# Design review: a minibinder for a PD-(D/E)XK endonuclease-like protein

The target is a PD-(D/E)XK endonuclease-like domain-containing protein.

Target sequence: MSLFQYDDVTHTYSYMGRVIPSVTQCIRLILGDKYKNVPKSILKKAATYGTRVHKILEDYEDGIEYRDLNLYEKNAVEQYKKIKDFETIKKEIFVNYKTVYCGRVDGIGNNIIYDIKTTGKLDIDYISLQLSLYLLAYDEDNYENYKGYVLWLPKRDVGKKIEISLKSKEEILDIVGLIQCLF

Starting binder: MSAKERRLAELRRQFDRALHSGDYAEMLERLLEIFRLKGGSPADEEIMRRKFRRLVSIYRAAQ

Backbone model:
């Protein structure tokens, strides 16, 4: 991430002073903002829970255990252990596709790219694009060799490992062309 | 901000409004205007049209 900068105030990436869209911003531009009409307090609570669960699971993969988990967080860890049947090689890594877009990948396994979701509903089209854009940035040359998964950890339910159909390399490169045009 | 940059920002806003209203024809016209303003060639416009229609078809099927 040497020449890339992240601005915590604006939540934007830049490269040598030029604003670079995140994967999230790219997808919103293509699919729209589905949460535009959801009250901000609800979005903030969901985001706070998701951030907390991601941190707990990241630390779990580092051998760190928490002693003060609430019931939902304990369930998230237990369900994560049950559904994750592969090893993580890299987690929480910055990726960039040239200077076109960038983002942060939840996890990489052996020919696996995955994302952790704690929401009550899954947006499969969003996740398919998200993983595809992440993968293209992470390992373009071996793109076709990967499988995509979401580790779904809904707050009040059983967790599931769901295979996500990645876009073909031709399709994702077409989407990148649209991103380059629009940004 | 230059006149070109102001026009691009306006076109991006128009594209976003069309996206949220489901007006794919308007989305395409704004995309092509942005493409032209960035120096896109007429031959490449037809490629962009084809890519856009293919992607819209994919997302409509997923709806």
């Amino acid at each position: 991430m040497s020449l890339f900068q992240y601005d915590d105030v604006t939540h934007t990436y830049s490269y040598m002073g030029r604003v670079i869209p995140s994967v999230t911003q790219c997808i919103r531009l293509i699919l729209g903002d589905k949460y535009k009409n959801v009250p901000k307090s609800i979005l903030k609570k969901a985001a706070t829970y998701g951030t907390r669960v991601h941190k707990i699971l990241e630390d779990y993969e580092d051998g760190i255990e928490y002693r003060d988990l609430n019931l939902y967080e304990k369930n998230a860890v237990e369900q994560y252990k049950k559904i994750k049947d592969f090893e993580t090689i890299k987690k929480e890594i910055f990726v960039n596709y040239k200077t076109v877009y960038c983002g942060r990948v939840d996890g990489i396994g052996n020919n696996i790219i995955y994302d952790i979701k704690t929401t009550g509903k899954l947006d499969i089209d969003y996740i398919s694009l998200q993983l595809s854009l992440y993968l293209l940035a992470y390992d373009e040359d071996n793109y076709e060799n990967y499988k995509g998964y979401v580790l779904w950890l809904p707050k009040r339910d059983v967790g599931k490992k769901i295979e996500i159909s990645l876009k073909s390399k031709e399709e994702i490169l077409d989407i990148v062309g649209l991103i380059q045009c629009l940004f | 901000m230059s006149a070109k940059e102001r026009r691009l920002a306006e076109l991006r806003r128009q594209f976003d409004r069309a996206l949220h209203s489901g007006d794919y024809a308007e989305m395409l016209e704004r995309l092509l205007e942005i493409f032209r303003l960035k120096g896109g060639s007429p031959a490449d416009e037809e490629i962009m049209r084809r890519k856009f229609r293919r992607l819209v078809s994919i997302y409509r099927a997923a709806q």

All structures and binding effects here are computed rather than measured, and may be mistaken.

## Around the target's Asp174 and Leu178

Leu55Ala shortens a side chain on the binder's third helix that rests against the target's Leu178. The variant's predicted grip is tighter than before, and it becomes the incumbent. Ala55 only grazes Leu178, while the binder's Leu31 loses that residue and its His20 loses a hydrogen bond to the target's Asp33 backbone. These losses do not explain the gain; a smaller side chain may simply let the helix sit more comfortably.

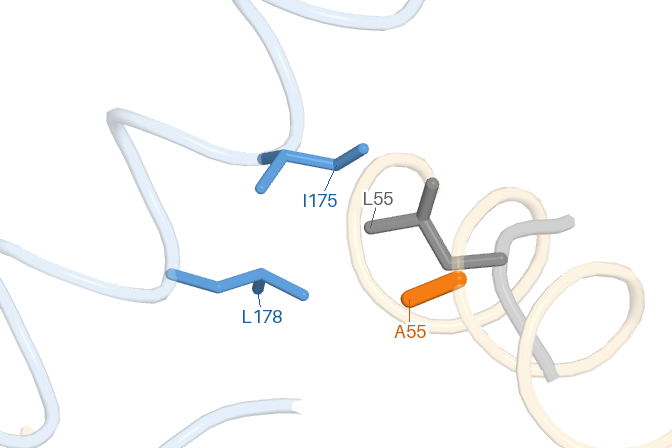
Leu55Ala beside the target's Ile175 and Leu178, with the old side chain gray, the new one orange and target residues blue. Dashes in these pictures mark polar contacts in a single prediction; the description keeps to bonds found in a majority of the models.

Lys51Asn replaces a binder lysine that forms a salt bridge with the target's Asp174. After the swap, predicted affinity is much lower. Asn51 hydrogen-bonds to the Asp174 backbone and touches the target's Leu178, and the binder's Arg50 takes over the salt bridge. With charge pairing preserved, the cause is unclear, though a short, polar side chain may cover this surface poorly.

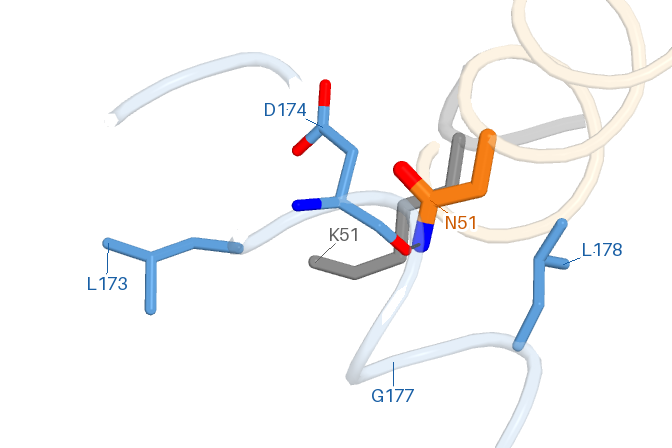
Lys51Asn with the target's Leu173, Asp174, Gly177 and Leu178.

## The target's Cys181, Leu182 and the stretch around Ile30

Leu31Tyr alters a residue on the binder's second helix that packs against the target's Cys181 and Leu182. Placed in the incumbent, it seems highly unfavorable to predicted binding. No reliable bound arrangement emerges, perhaps because this nonpolar spot cannot accommodate an aromatic ring.

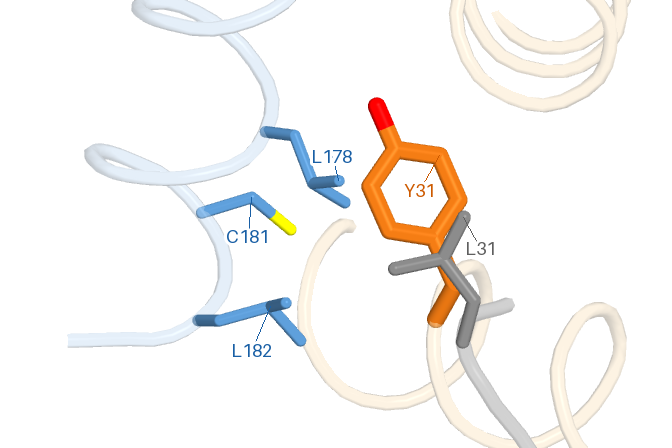
Leu31Tyr with the target's Leu178, Cys181 and Leu182.

In Leu19Tyr + Tyr59Trp + Ala62Val, the outgoing leucine touches the target's Leu31, the tyrosine touches its Ile30, and the alanine skims its Leu31, Lys34 and Asp125. Carrying these swaps, the binder is severely impaired in predicted binding, and its placement is uncertain. Each adds bulk, so crowding is plausible, but none can be singled out.

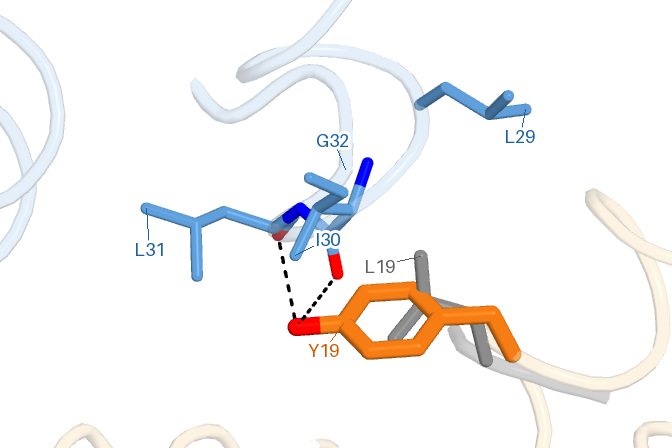
Leu19Tyr with the target's Leu29, Ile30, Leu31 and Gly32.

Phe15Met + Lys38Ile + Tyr59Leu changes all three binder helices. Phe15 lies against the target's Leu182, Lys38 hydrogen-bonds to its backbone at Gln180, Cys181 and Phe183, and Tyr59 meets its Ile30. This design's modelled grip is far looser, with no dependable pose. Isoleucine cannot make the lysine's side-chain hydrogen bonds, though losing either aromatic ring could also matter.

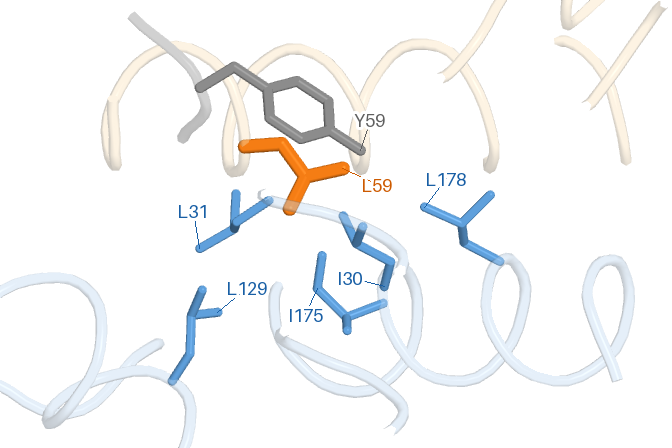
Tyr59Leu with the target's Ile30, Leu31, Leu129, Ile175 and Leu178.

Phe35Leu + Arg54Lys + Ala62Leu replaces a contact with the target's Cys181, an arginine paired with its Glu170 and Asp174, and the alanine skimming its surface near Asp125. After these swaps, computed affinity is much lower. Leu35 and Lys54 keep their predecessors' partners and Leu62 reaches the target's Leu31, but the binder's Lys51 loses its salt bridge. Such modest contact changes hardly account for the drop.

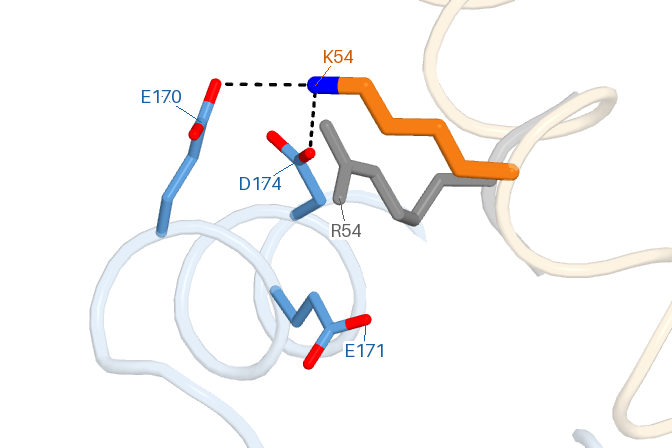
Arg54Lys with the target's Glu170, Glu171 and Asp174.

Ile34Val trims one carbon from a binder side chain packed against the target's Cys181. This swap appears strongly unfavorable to predicted binding, and the complex no longer takes a clear shape. Isoleucine's extra reach may be needed to fill the space beside the cysteine or to support the binder's own core.

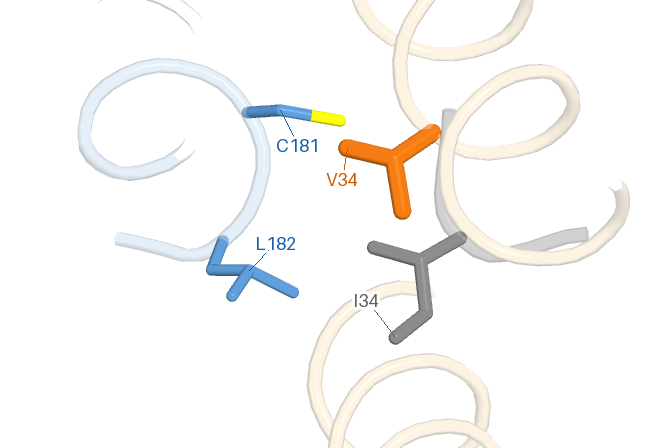
Ile34Val with the target's Cys181 and Leu182.

Tyr59Asn + Ala61Leu + Ala62Arg remodels the end of the binder's third helix, where the tyrosine meets the target's Ile30 and both alanines brush its Asp125. Carrying these swaps, the binder is impaired in modelled binding relative to the incumbent. Asn59 shifts to the target's Leu31, Leu61 settles against Asp125, and Arg62 finds no stable partner. The binder's His20 regains its hydrogen bond, but losing cover over Ile30 may outweigh that.

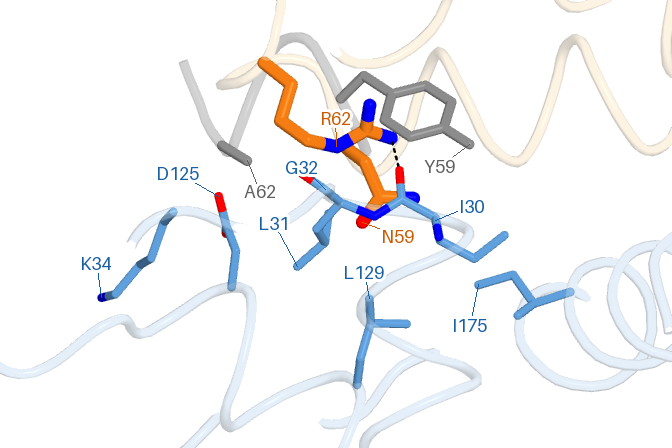
Tyr59Asn and Ala62Arg near the target's Ile30, Leu31, Lys34 and Asp125.

Phe15Glu puts an acid in place of the first-helix ring that lies on the target's Leu182. The variant's predicted grip is far looser, and it has no trustworthy docked position. Burying a charge against leucine is costly, which probably compounds the loss of nonpolar packing.

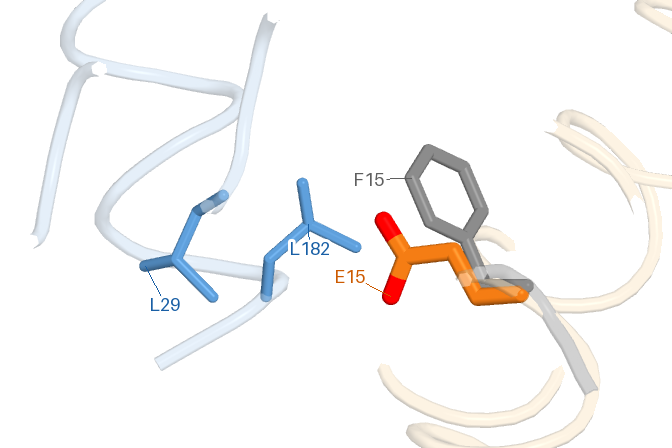
Phe15Glu, laid onto the earlier design's pose, with the target's Leu29 and Leu182.

Leu19Ile moves the branch point of a binder side chain touching the target's Leu31. After this swap, expected affinity is much lower. Ile19 meets the target's Leu29 and Gly32 instead, and distant contacts disappear: the binder's Arg12 loses the Phe183 backbone, its Lys51 loses Asp174, and its Ile58 loses Ile175. Branching close to the backbone may nudge the whole binder out of position.

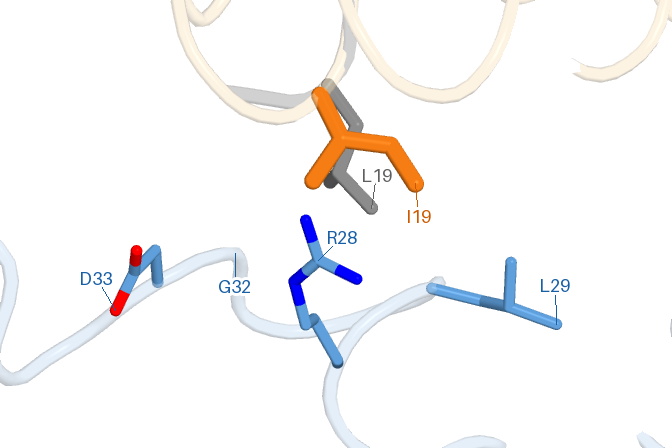
Leu19Ile with the target's Arg28, Leu29, Gly32 and Asp33, the old binder laid onto the new pose.

Tyr59Arg exchanges the binder's ring on the target's Ile30 for a long, flexible side chain. It seems favorable to predicted binding, and this design, which retains Ala55, becomes the incumbent. Arg59 lies across the target's Ile30 and Leu31. The binder's Phe15 and Leu19 now reach the target's Leu29, and its Leu31 regains Leu178, although its Lys51 salt bridge goes. Arginine's carbon stem can plausibly cover the nonpolar surface while its charged tip stays exposed.

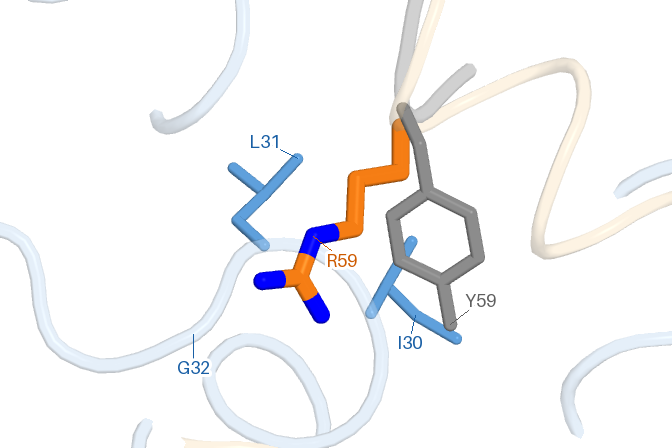
Tyr59Arg with the target's Ile30, Leu31 and Gly32.

## Along the target's C-terminal helix

Leu31Val + Lys51Phe + Arg54Thr acts on the center of the interface. The binder's Leu31 touches the target's Leu178, Cys181 and Leu182, Lys51 lies on Asp174 and Leu178, and Arg54 forms salt bridges with Glu170 and Asp174. Carrying all three swaps, the binder is improved in predicted binding and becomes the incumbent.

Val31 keeps only Leu178, Phe51 covers Asp174 and Gly177, and Thr54 touches Glu171 and hydrogen-bonds to Asp174. The binder's Arg59 also gains a hydrogen bond to the target's Ile30 backbone. Glycine leaves room for a ring, so closer packing may compensate for the lost salt bridges, but the credit belongs to the set.

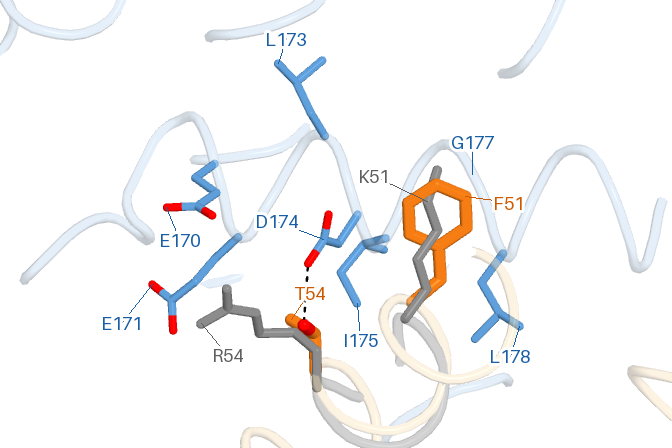
Arg54Thr and Lys51Phe near the target's Glu170, Glu171, Asp174 and Gly177.

Ile58Ala shrinks a binder side chain nestled among the target's Ile30, Leu129, Lys167 and Ile175. The variant's computed grip is looser than before. Ala58 makes only glancing contact, and new packing by the binder's Phe51 and Thr54 does not compensate. The swap probably leaves a largely hydrophobic pocket unfilled.

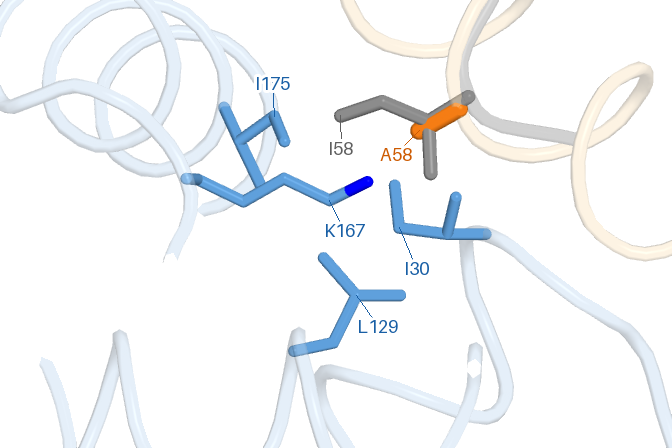
Ile58Ala with the target's Ile30, Leu129, Lys167 and Ile175.

## Flanks and rim of the interface

Leu19Tyr + Ala55Asp + Ala62Pro changes binder residues that touch, respectively, the target's Leu29 and Gly32, its Ile30, and its Asp125. After these swaps, predicted affinity is far lower, and no convincing complex forms. Each is a possible cause: tyrosine adds bulk, aspartate brings charge to a nonpolar contact, and proline disrupts helices.

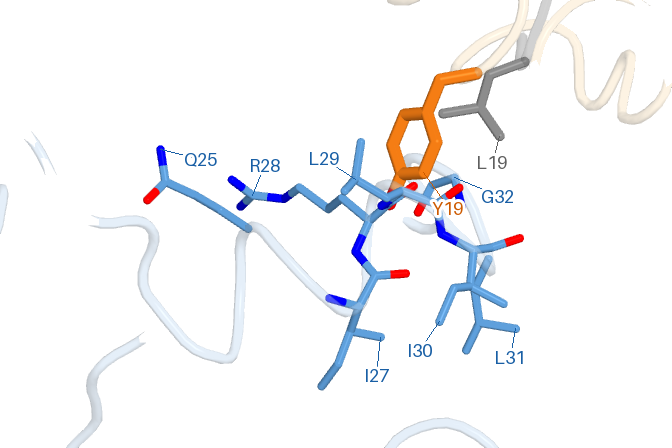
Leu19Tyr, laid onto the earlier design's pose, near the target's Arg28, Leu29, Ile30 and Gly32.

In Arg12Phe + Leu19Tyr + Val31Phe, the arginine hydrogen-bonds to the target's backbone at Leu182 and Phe183, the leucine touches its Leu29 and Gly32, and the valine touches its Leu178. Together the swaps appear very unfavorable to modelled binding. Phe12 merely packs against Leu182, Tyr19 keeps only Gly32, and Phe31 spreads over Leu178, Cys181 and Leu182. The binder's Ile34, Lys38 and Met48 each lose a contact, suggesting that the rings displace useful neighbors while sacrificing hydrogen bonds.

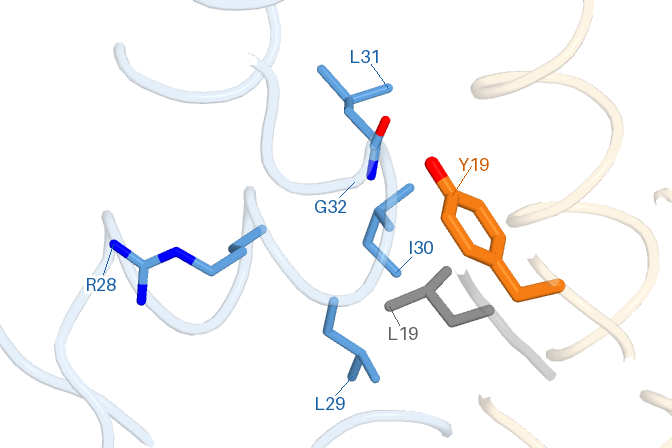
Leu19Tyr with the target's stretch from Arg28 to Gly32.

Phe35Asn replaces a binder ring that now only grazes the target's Cys181. Carrying it, the binder is essentially unchanged in predicted binding, and the incumbent stays. Asn35 is just as distant, so this position probably contributes little in the current arrangement.

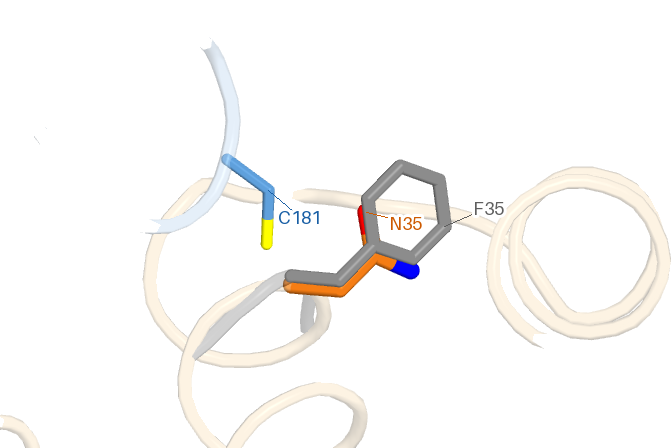
Phe35Asn with the target's Cys181.

Phe15Leu + His20Tyr + Ala62Leu alters the binder's contacts with the target's Leu29 and Leu182, its Asp33, and its Asp125, respectively. This design's expected grip is far looser. Leu15 keeps Leu182 but misses Leu29, Tyr20 moves to the target's Lys36, and Leu62 stays on Asp125. The binder's Ile58 loses Leu129 and its Arg59 loses the Ile30 hydrogen bond. New packing around Cys181 and Leu182 hints at a shifted binder, though no single swap can be blamed.

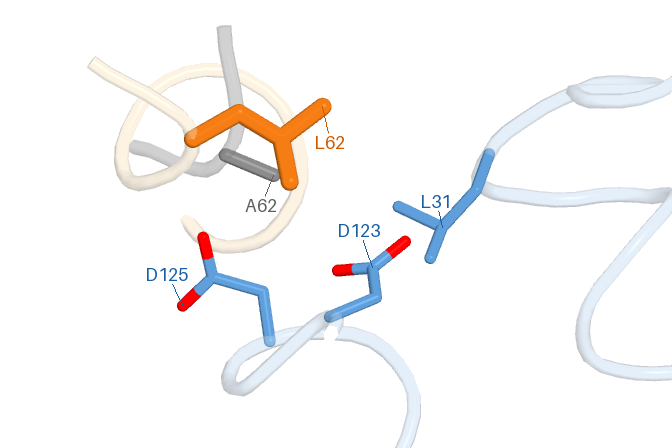
Ala62Leu with the target's Leu31, Asp123 and Asp125.

Lys38Tyr removes the binder amine that hydrogen-bonds to the target's backbone at Gln180 and Cys181. After the swap, predicted affinity is lower. Tyr38 holds no lasting contact. Lysine probably suits the exposed carbonyls at the end of the target's helix in a way that a rigid, neutral ring cannot.

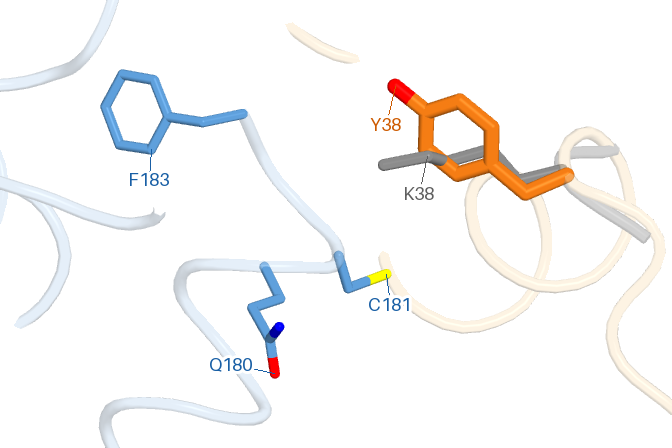
Lys38Tyr with the target's Gln180, Cys181 and Phe183.

## What the target favors

The best design carries Leu31Val + Lys51Phe + Arg54Thr + Leu55Ala + Tyr59Arg. It is predicted to bind far better than the starting binder, with a confidently modelled interface.

Final binder: MSAKERRLAELRRQFDRALHSGDYAEMLERVLEIFRLKGGSPADEEIMRRFFRTAVSIRRAAQ

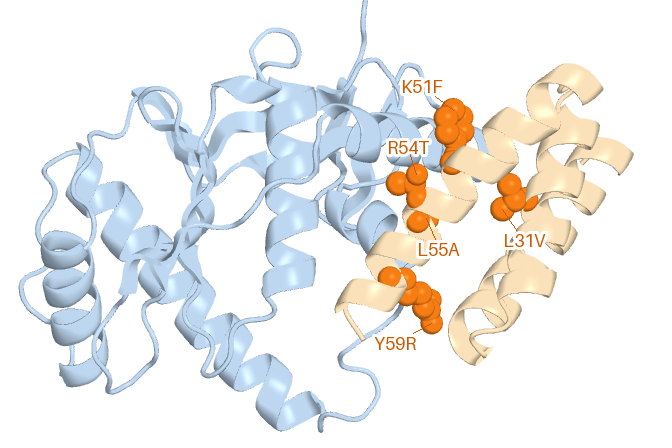
The final complex, with the target pale blue, the binder pale orange and side chains that differ from the start as orange spheres.

The predictions favor closely fitted nonpolar side chains at the center. On the binder, keep Phe15 against the target's Leu29 and Leu182, Leu19 against its Leu29 and Gly32, Ile34 against its Cys181, and Ile58 in the pocket beside its Ile30 and Ile175. Binder position 55 does better with alanine than leucine, and position 31 is best served by a compact aliphatic residue.

At the edges, they favor long, basic side chains that reach the target's backbone: Lys38 at its C-terminal end and Arg59 at its Ile30. Arg12 plays a similar role, though it is never changed alone. Around the target's Asp174, the binder's Phe51 and Thr54 are favored as a set with Val31, while Arg50 supplies a salt bridge. Binder position 35 tolerates a polar residue.

Avoid an acid at binder position 15, aromatic rings at 31 or 38, asparagine at 51, and shortening at 34 or 58. Even isoleucine is disfavored at 19. Tyrosine at 19 and replacements for Ala62 appear only in combinations with weaker predicted binding, so they deserve caution, although their individual effects remain unknown.